Designing a nanobody against an HhH-GPD domain-containing protein

The target, an HhH-GPD domain-containing protein from Candidatus Marsarchaeota group 2: MGIGQKNASMAVRLLVEWFNVEVSGDRSGIDVSGDRNVLRVFKRLGLIDKEEVGKAIQIARGLNPSYPGALDFPAWAIGIKWCKSKNPECPSCPLGDICPKLL

The starting nanobody, numbered sequentially along its chain: EVKLVESGGGLVQPGGSLRLSCAASGSTSSIRLMGWYRQTPGKQRDLVADILPSGNTEYGDSVKGRFTISRDNTKNTVYLQMNSLKPEDTAVYYCYGLSGDYNEYWGQGTQVTVSS

A model of the two together, with the target as the first chain:
Amino acid sequence: MGIGQKNASMAVRLLVEWFNVEVSGDRSGIDVSGDRNVLRVFKRLGLIDKEEVGKAIQIARGLNPSYPGALDFPAWAIGIKWCKSKNPECPSCPLGDICPKLL
Amino acid sequence: EVKLVESGGGLVQPGGSLRLSCAASGSTSSIRLMGWYRQTPGKQRDLVADILPSGNTEYGDSVKGRFTISRDNTKNTVYLQMNSLKPEDTAVYYCYGLSGDYNEYWGQGTQVTVSS
Repeated sequence: MGIGQKNASMAVRLLVEWFNVEVSGDRSGIDVSGDRNVLRVFKRLGLIDKEEVGKAIQIARGLNPSYPGALDFPAWAIGIKWCKSKNPECPSCPLGDICPKLL
Repeated sequence: EVKLVESGGGLVQPGGSLRLSCAASGSTSSIRLMGWYRQTPGKQRDLVADILPSGNTEYGDSVKGRFTISRDNTKNTVYLQMNSLKPEDTAVYYCYGLSGDYNEYWGQGTQVTVSS
């Protein structure tokens, strides 16, 4: 079970809004990183099928083209605090209502 | 770099109230998420409450309805109002933060003791 296009867009909006990511100027050339937490969160959300930075960059550019890198810190924070490598805390995760939880 | 300093802990009777504060200093403009964890001897730290940059809050199950987290962004300070305190709330309370520099920060802890 993957994430639908509507829920993928909702996840992006929630991450940007909940973490108050500042968006000014042209940042279309700034991508997400290959951080393990970012890749794990992207994969478990169903945004990518493998934890590969190239795939995360491509999907972020499609979902948030004016600033693809805006997703980087929020995804990292979700991974550190909730979507942990072991024993993820999905019931309390901010994205829990829309996440397919592909653990 | 960020430093978190807790205050407001102490001894209180069951049913009483305390208000904890945590002030962030240093490169505080980068602090995004703030919250509180607590720990009793021999156990892991448990989530008490956190507050996202948007203002959204989350609480541990055992404290819902009794504790309230709030944040003053102009002072880079997070507060925990603890009402209807019970002996099982006795713990060291740690301030917690996630910063835009991709680091976790912890305070030194402040003791809260609920006892007759």

Every structure and binding effect described here is a computational prediction, not a measurement.

True or false: R32M + Y102P is predicted to cost the binder some binding? True, a great deal, and no reliable complex emerges. In the starting design, the binder's CDR1 Arg32 rests against target Phe73, while its CDR3 Tyr102 hydrogen-bonds to target Asp72 and the Phe73 backbone and lies against Phe73 and Trp76. Proline cannot supply those bonds, though either mutation could be responsible. The start remains the parent, the best design so far.

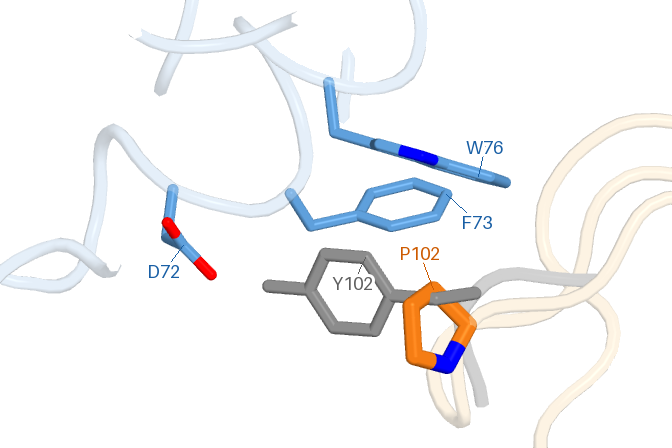
Y102P beside target Asp72, Phe73 and Trp76, with the old side chain gray, the new one orange and target residues blue. Throughout, dashed lines are the polar contacts of just the one model drawn; a bond that most other predictions lack is treated as absent in the text.

Can the CDR2 variant P53A + E58D out-bind the parent? No, it is predicted to fall far short, with no dependable pose. The parent's Pro53 nestles against target Phe19 and Asn20, and its Glu58 hydrogen-bonds to target Trp82. Alanine may loosen the loop, or the shorter aspartate may lack reach.

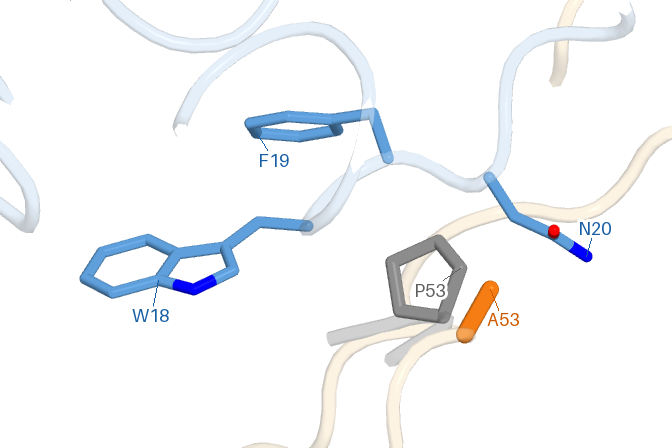
P53A near target Trp18, Phe19 and Asn20.

Is G100L, in CDR3, likely to make the binder stickier? No, predicted binding is about unchanged. Leucine leans on target Phe73, which glycine only grazes, but the added contact brings no clear benefit, and the parent stays.

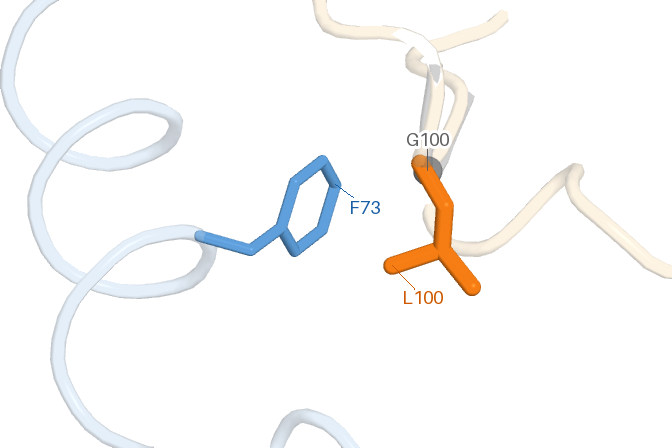
G100L beside target Phe73.

True or false: L33W + S54I is expected to weaken binding? True, severely, leaving no trustworthy pose. The parent's CDR1 Leu33 fits against target Lys81 and Trp82, and its CDR2 Ser54 touches target Trp18 and pairs with it backbone to backbone. Both replacements are bulkier, so either might crowd the interface.

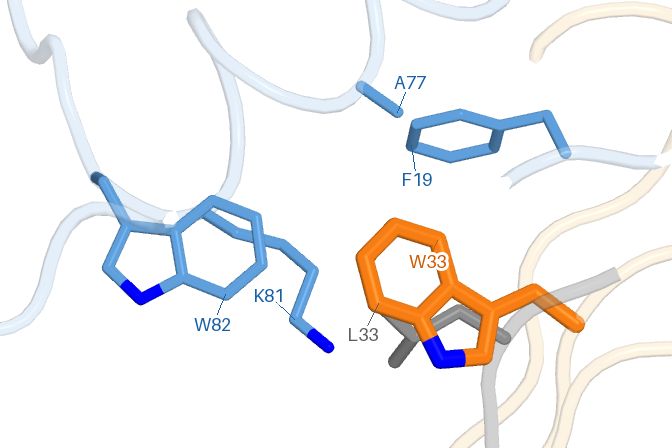
L33W among target Phe19, Ala77, Lys81 and Trp82.

Can the G100T variant out-bind the parent? Yes, it is predicted to, and it becomes the new parent. Threonine, like glycine, only brushes target Phe73, so its own contacts do not explain the gain. Elsewhere, binder Glu58 gains a salt bridge to target Lys81, binder Tyr37 and Leu98 settle against target Lys81 and Ile80 respectively, and binder Pro53 loses its backbone bond to target Asn20. Threonine may subtly reshape CDR3.

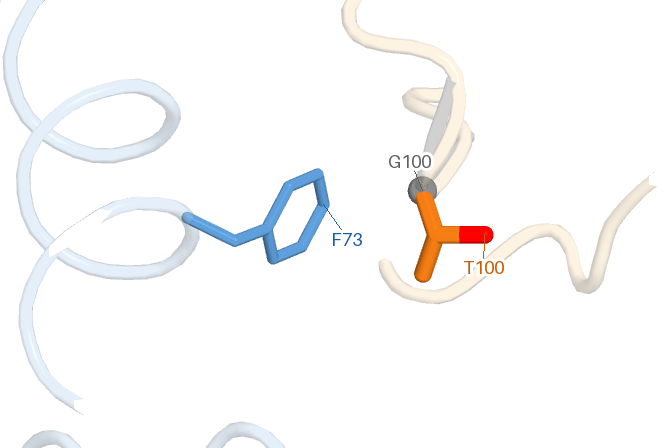
G100T beside target Phe73.

Is E58N + Y102M likely to make the binder stickier? No, likely far less sticky, and no credible complex is modelled. Asparagine lacks the charge for binder Glu58's salt bridge to target Lys81, and may miss its hydrogen bonds to Trp82 and Ser92. Methionine lacks Tyr102's ring and the hydroxyl suited to target Asp72. This round cannot separate the effects.

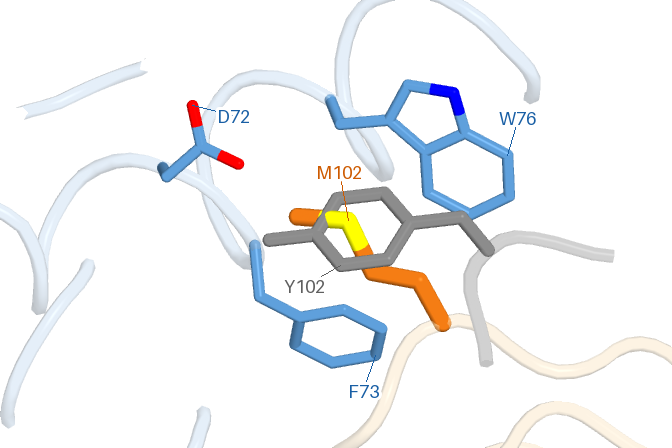
Y102M near target Asp72, Phe73 and Trp76.

True or false: D50V + P53F, both in CDR2, would cost the binder predicted binding? True, heavily, and its placement becomes uncertain. Valine cannot keep binder Asp50's salt bridge to target Lys81, and phenylalanine may be too large for Pro53's spot against target Phe19 and Asn20. Either could account for the loss.

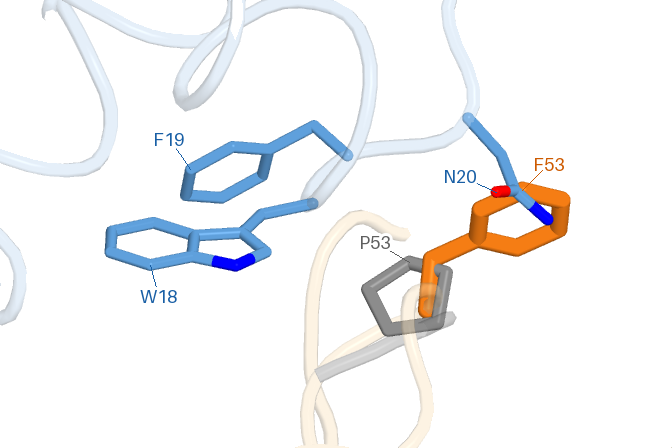
P53F, laid onto the parent's pose, near target Trp18, Phe19 and Asn20.

Can L52F + Y102H out-bind the parent? Yes, in the prediction it can, and both mutations carry forward. In CDR2, phenylalanine keeps leucine's contacts with target Trp18 and Phe19 and extends to Trp82 and Pro94, apparently filling an aromatic patch. Histidine gives up tyrosine's hold on target Phe73 but stays against Trp76 and hydrogen-bonds to Asp35 as well as Asp72. Neighboring contacts shift too, and this round alone cannot divide the credit.

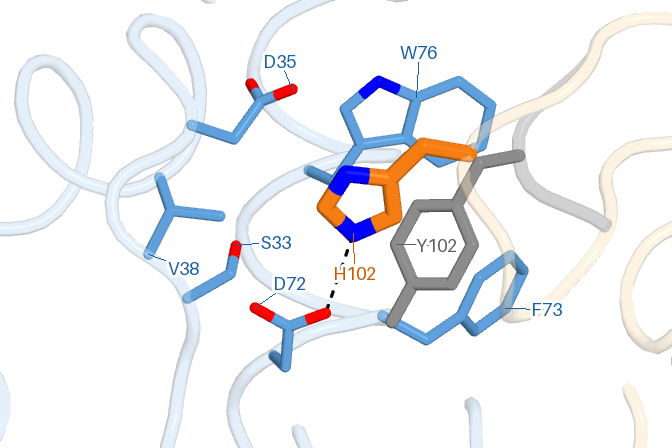
Y102H among target Asp35, Asp72, Phe73 and Trp76.

Is H102I likely to make the binder stickier? No, likely much less sticky. Isoleucine sits against target Phe73 and Trp76 but cannot hydrogen-bond to Asp35 or Asp72. New bonds from binder Arg32 to the backbone of target Phe19 and Asn20 do not compensate, suggesting that position 102 needs a polar group for the acidic pair.

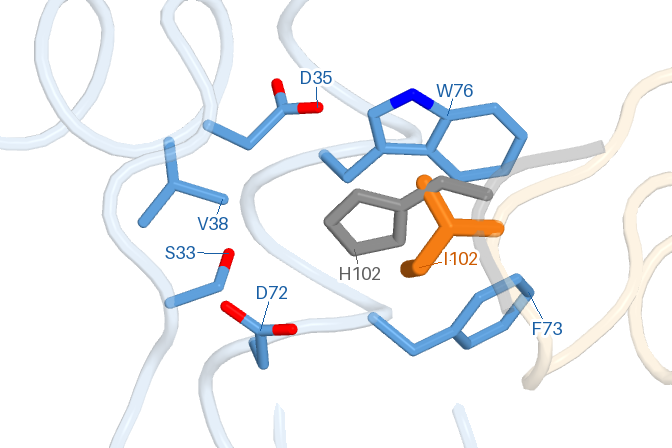
H102I among target Asp35, Asp72, Phe73 and Trp76.

True or false: Y96I, at the base of CDR3, is predicted to cost binding? False; binding is retained at about the same level. Tyrosine hydrogen-bonds to target Lys81 and lies along it, whereas isoleucine hardly reaches it. That contact seems dispensable, but without a gain the parent keeps Tyr96.

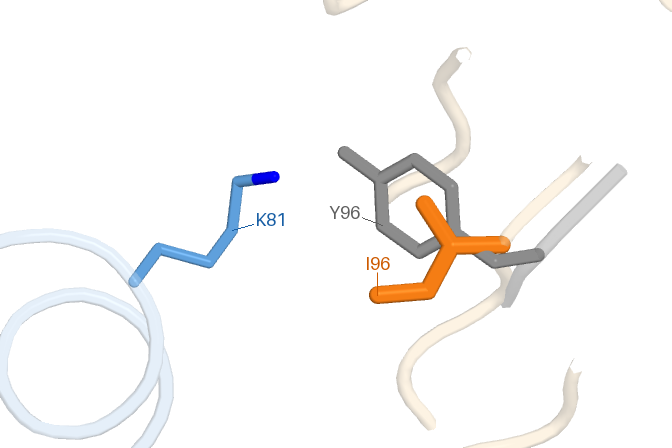
Y96I beside target Lys81.

Can F52M + E58D out-bind the parent? No, its modelled binding falls short. Methionine retains target Trp18, Phe19 and Trp82 but loses Pro94. Binder Glu58 only skims target Trp82 and Ser92 in this parent, and aspartate only skims Trp82. Losing the ring at 52 is a plausible cause, though it is not isolated.

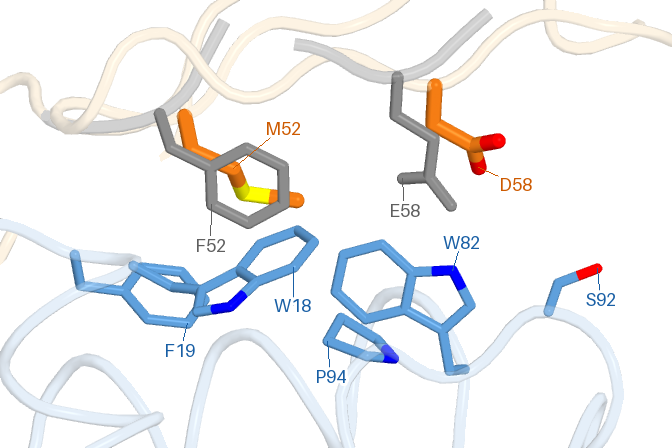
F52M + E58D near target Trp18, Phe19, Trp82, Ser92 and Pro94.

Is F52N likely to make the binder stickier? No, likely far less sticky. Asparagine trades all of phenylalanine's packing for a hydrogen bond to the target's Trp18 backbone. Binder Pro53 also loses target Phe19, and binder Ser54 lets go of Trp18. A large nonpolar side chain at 52 appears to anchor this stretch of CDR2.

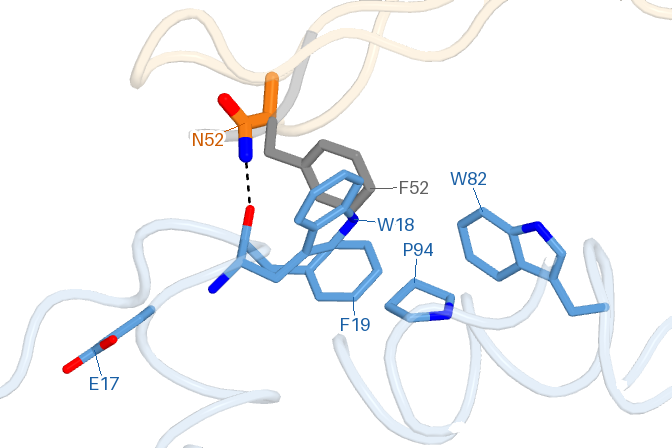
F52N near target Trp18, Phe19, Trp82 and Pro94.

True or false: L98P, in CDR3, is expected to weaken binding? False; predicted binding holds about level. Proline keeps leucine's contacts with target Phe73 and Trp76 but drops Ala77, Ile80 and Lys81. Binder Pro53 regains its packing and backbone bond with target Asn20, perhaps offsetting the loss. The parent keeps Leu98.

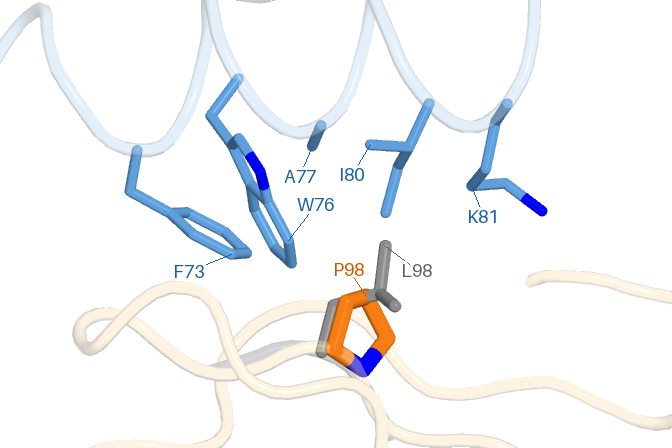
L98P near target Phe73, Trp76, Ala77, Ile80 and Lys81.

Can F52L + N56Y out-bind the parent? No, it is predicted to fall short. Leucine holds target Trp18 and Phe19 but misses Trp82 and Pro94, while tyrosine at CDR2 position 56 touches only Trp18, as asparagine does. Binder Glu58 gains a hold on target Trp82, and binder Glu104 loses target Trp76. The result fits a preference for phenylalanine at 52, though Tyr56 may contribute.

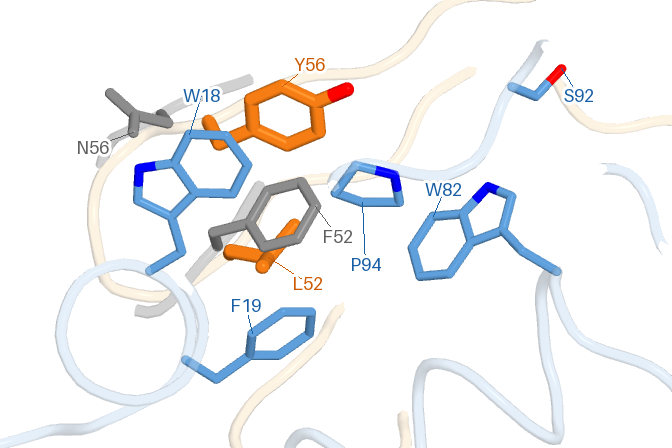
F52L + N56Y near target Trp18, Phe19, Trp82 and Pro94.

Is E58L likely to make the binder stickier? Yes, likely stickier, and this variant becomes the parent. Where glutamate makes only glancing contact with target Trp82 and Ser92, leucine packs against Trp18, Trp82 and Pro94, probably extending the nonpolar cluster around binder Phe52. Binder Arg32 and Pro53 also gain hydrogen bonds, to the target's Phe19 backbone and Asn20 respectively.

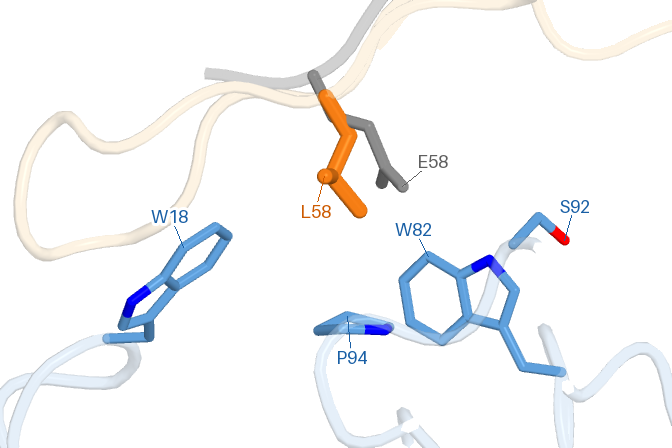
E58L among target Trp18, Trp82, Ser92 and Pro94.

True or false: F52V is predicted to cost binding? True, binding is lost. Valine reaches target Trp18 and Phe19 but not Trp82 or Pro94. Binder Pro53 loses its hold on target Phe19 and Asn20, and binder Leu33 leaves target Lys81, despite a new bond from binder Asn56 to the target's Trp18 backbone. Being nonpolar seems insufficient without size.

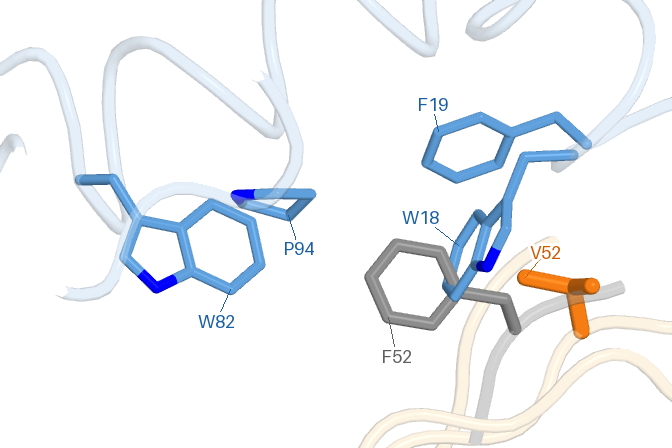
F52V near target Trp18, Phe19, Trp82 and Pro94.

Can S99T, in CDR3, out-bind the parent? No, the prediction is about a tie, so Ser99 stays. Serine and threonine both sit at the fringe of target Phe73 and Trp76, and the extra methyl group finds little to do. Binder Thr100 loses the packing it has on Phe73 in this parent, without evident cost.

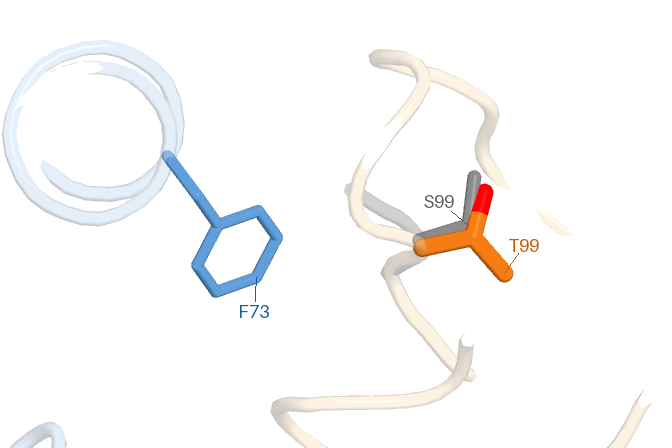
S99T beside target Phe73.

Is L58Y likely to make the binder stickier? No, likely less sticky. Tyrosine keeps target Trp82 and Pro94 and adds Ser92, hydrogen-bonding to its backbone, but gives up Trp18. Leucine's fit among the tryptophans appears to be worth more than the new bond.

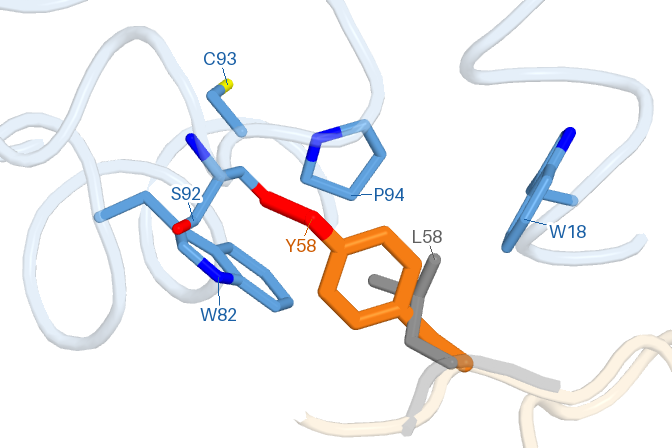
L58Y among target Trp18, Trp82, Ser92 and Pro94.

True or false: H102Y, restoring the original residue, is expected to cost binding? True, predicted binding drops. Tyrosine keeps target Asp72 and Trp76 and regains Phe73, but loses Asp35. Binder Leu33 and Leu98 come off target Phe73, and binder Pro53 loses its bond to target Asn20. This single change supports histidine in its own right, probably because it engages both aspartates.

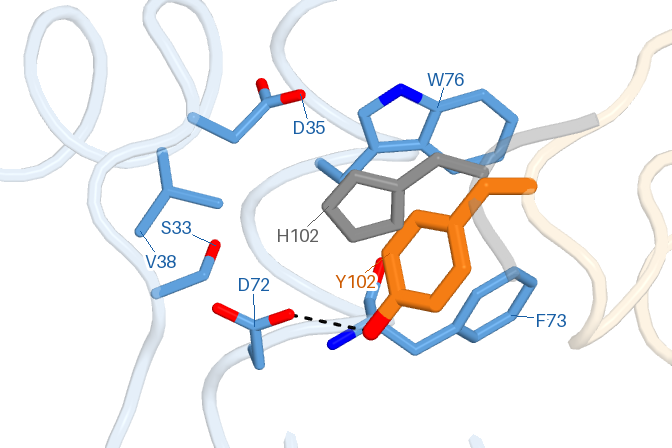
H102Y among target Asp35, Asp72, Phe73 and Trp76.

The best design overall carries L52F + E58L + G100T + Y102H. It is predicted to bind far better than the start, with a confidently modelled interface.

Its sequence: EVKLVESGGGLVQPGGSLRLSCAASGSTSSIRLMGWYRQTPGKQRDLVADIFPSGNTLYGDSVKGRFTISRDNTKNTVYLQMNSLKPEDTAVYYCYGLSTDHNEYWGQGTQVTVSS

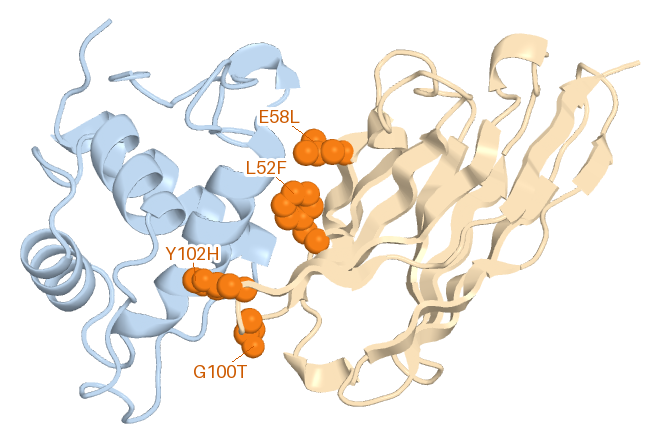
The whole final complex, with the target pale blue, the binder pale orange and side chains that differ from the start as orange spheres.

The predictions favor a binder that covers the target's Trp18, Phe19, Trp82 and Pro94 with nonpolar CDR2 side chains: a large aromatic phenylalanine at 52 and a leucine at 58. In CDR3 they favor histidine at 102, hydrogen-bonding to target Asp35 and Asp72 while resting on Trp76, and threonine at 100, for reasons its contacts leave unclear. Binder positions 96, 98 and 99 tolerate the substitutions tried but gain nothing.

The predictions argue against smaller or polar residues at 52, tyrosine at 58 and a purely nonpolar side chain at 102. They also suggest keeping binder Asp50's salt bridge to target Lys81, Pro53 and Ser54 along target Trp18 to Asn20, and Arg32 and Leu33 against target Phe73, though these residues are changed only in paired mutations and their individual worth remains uncertain.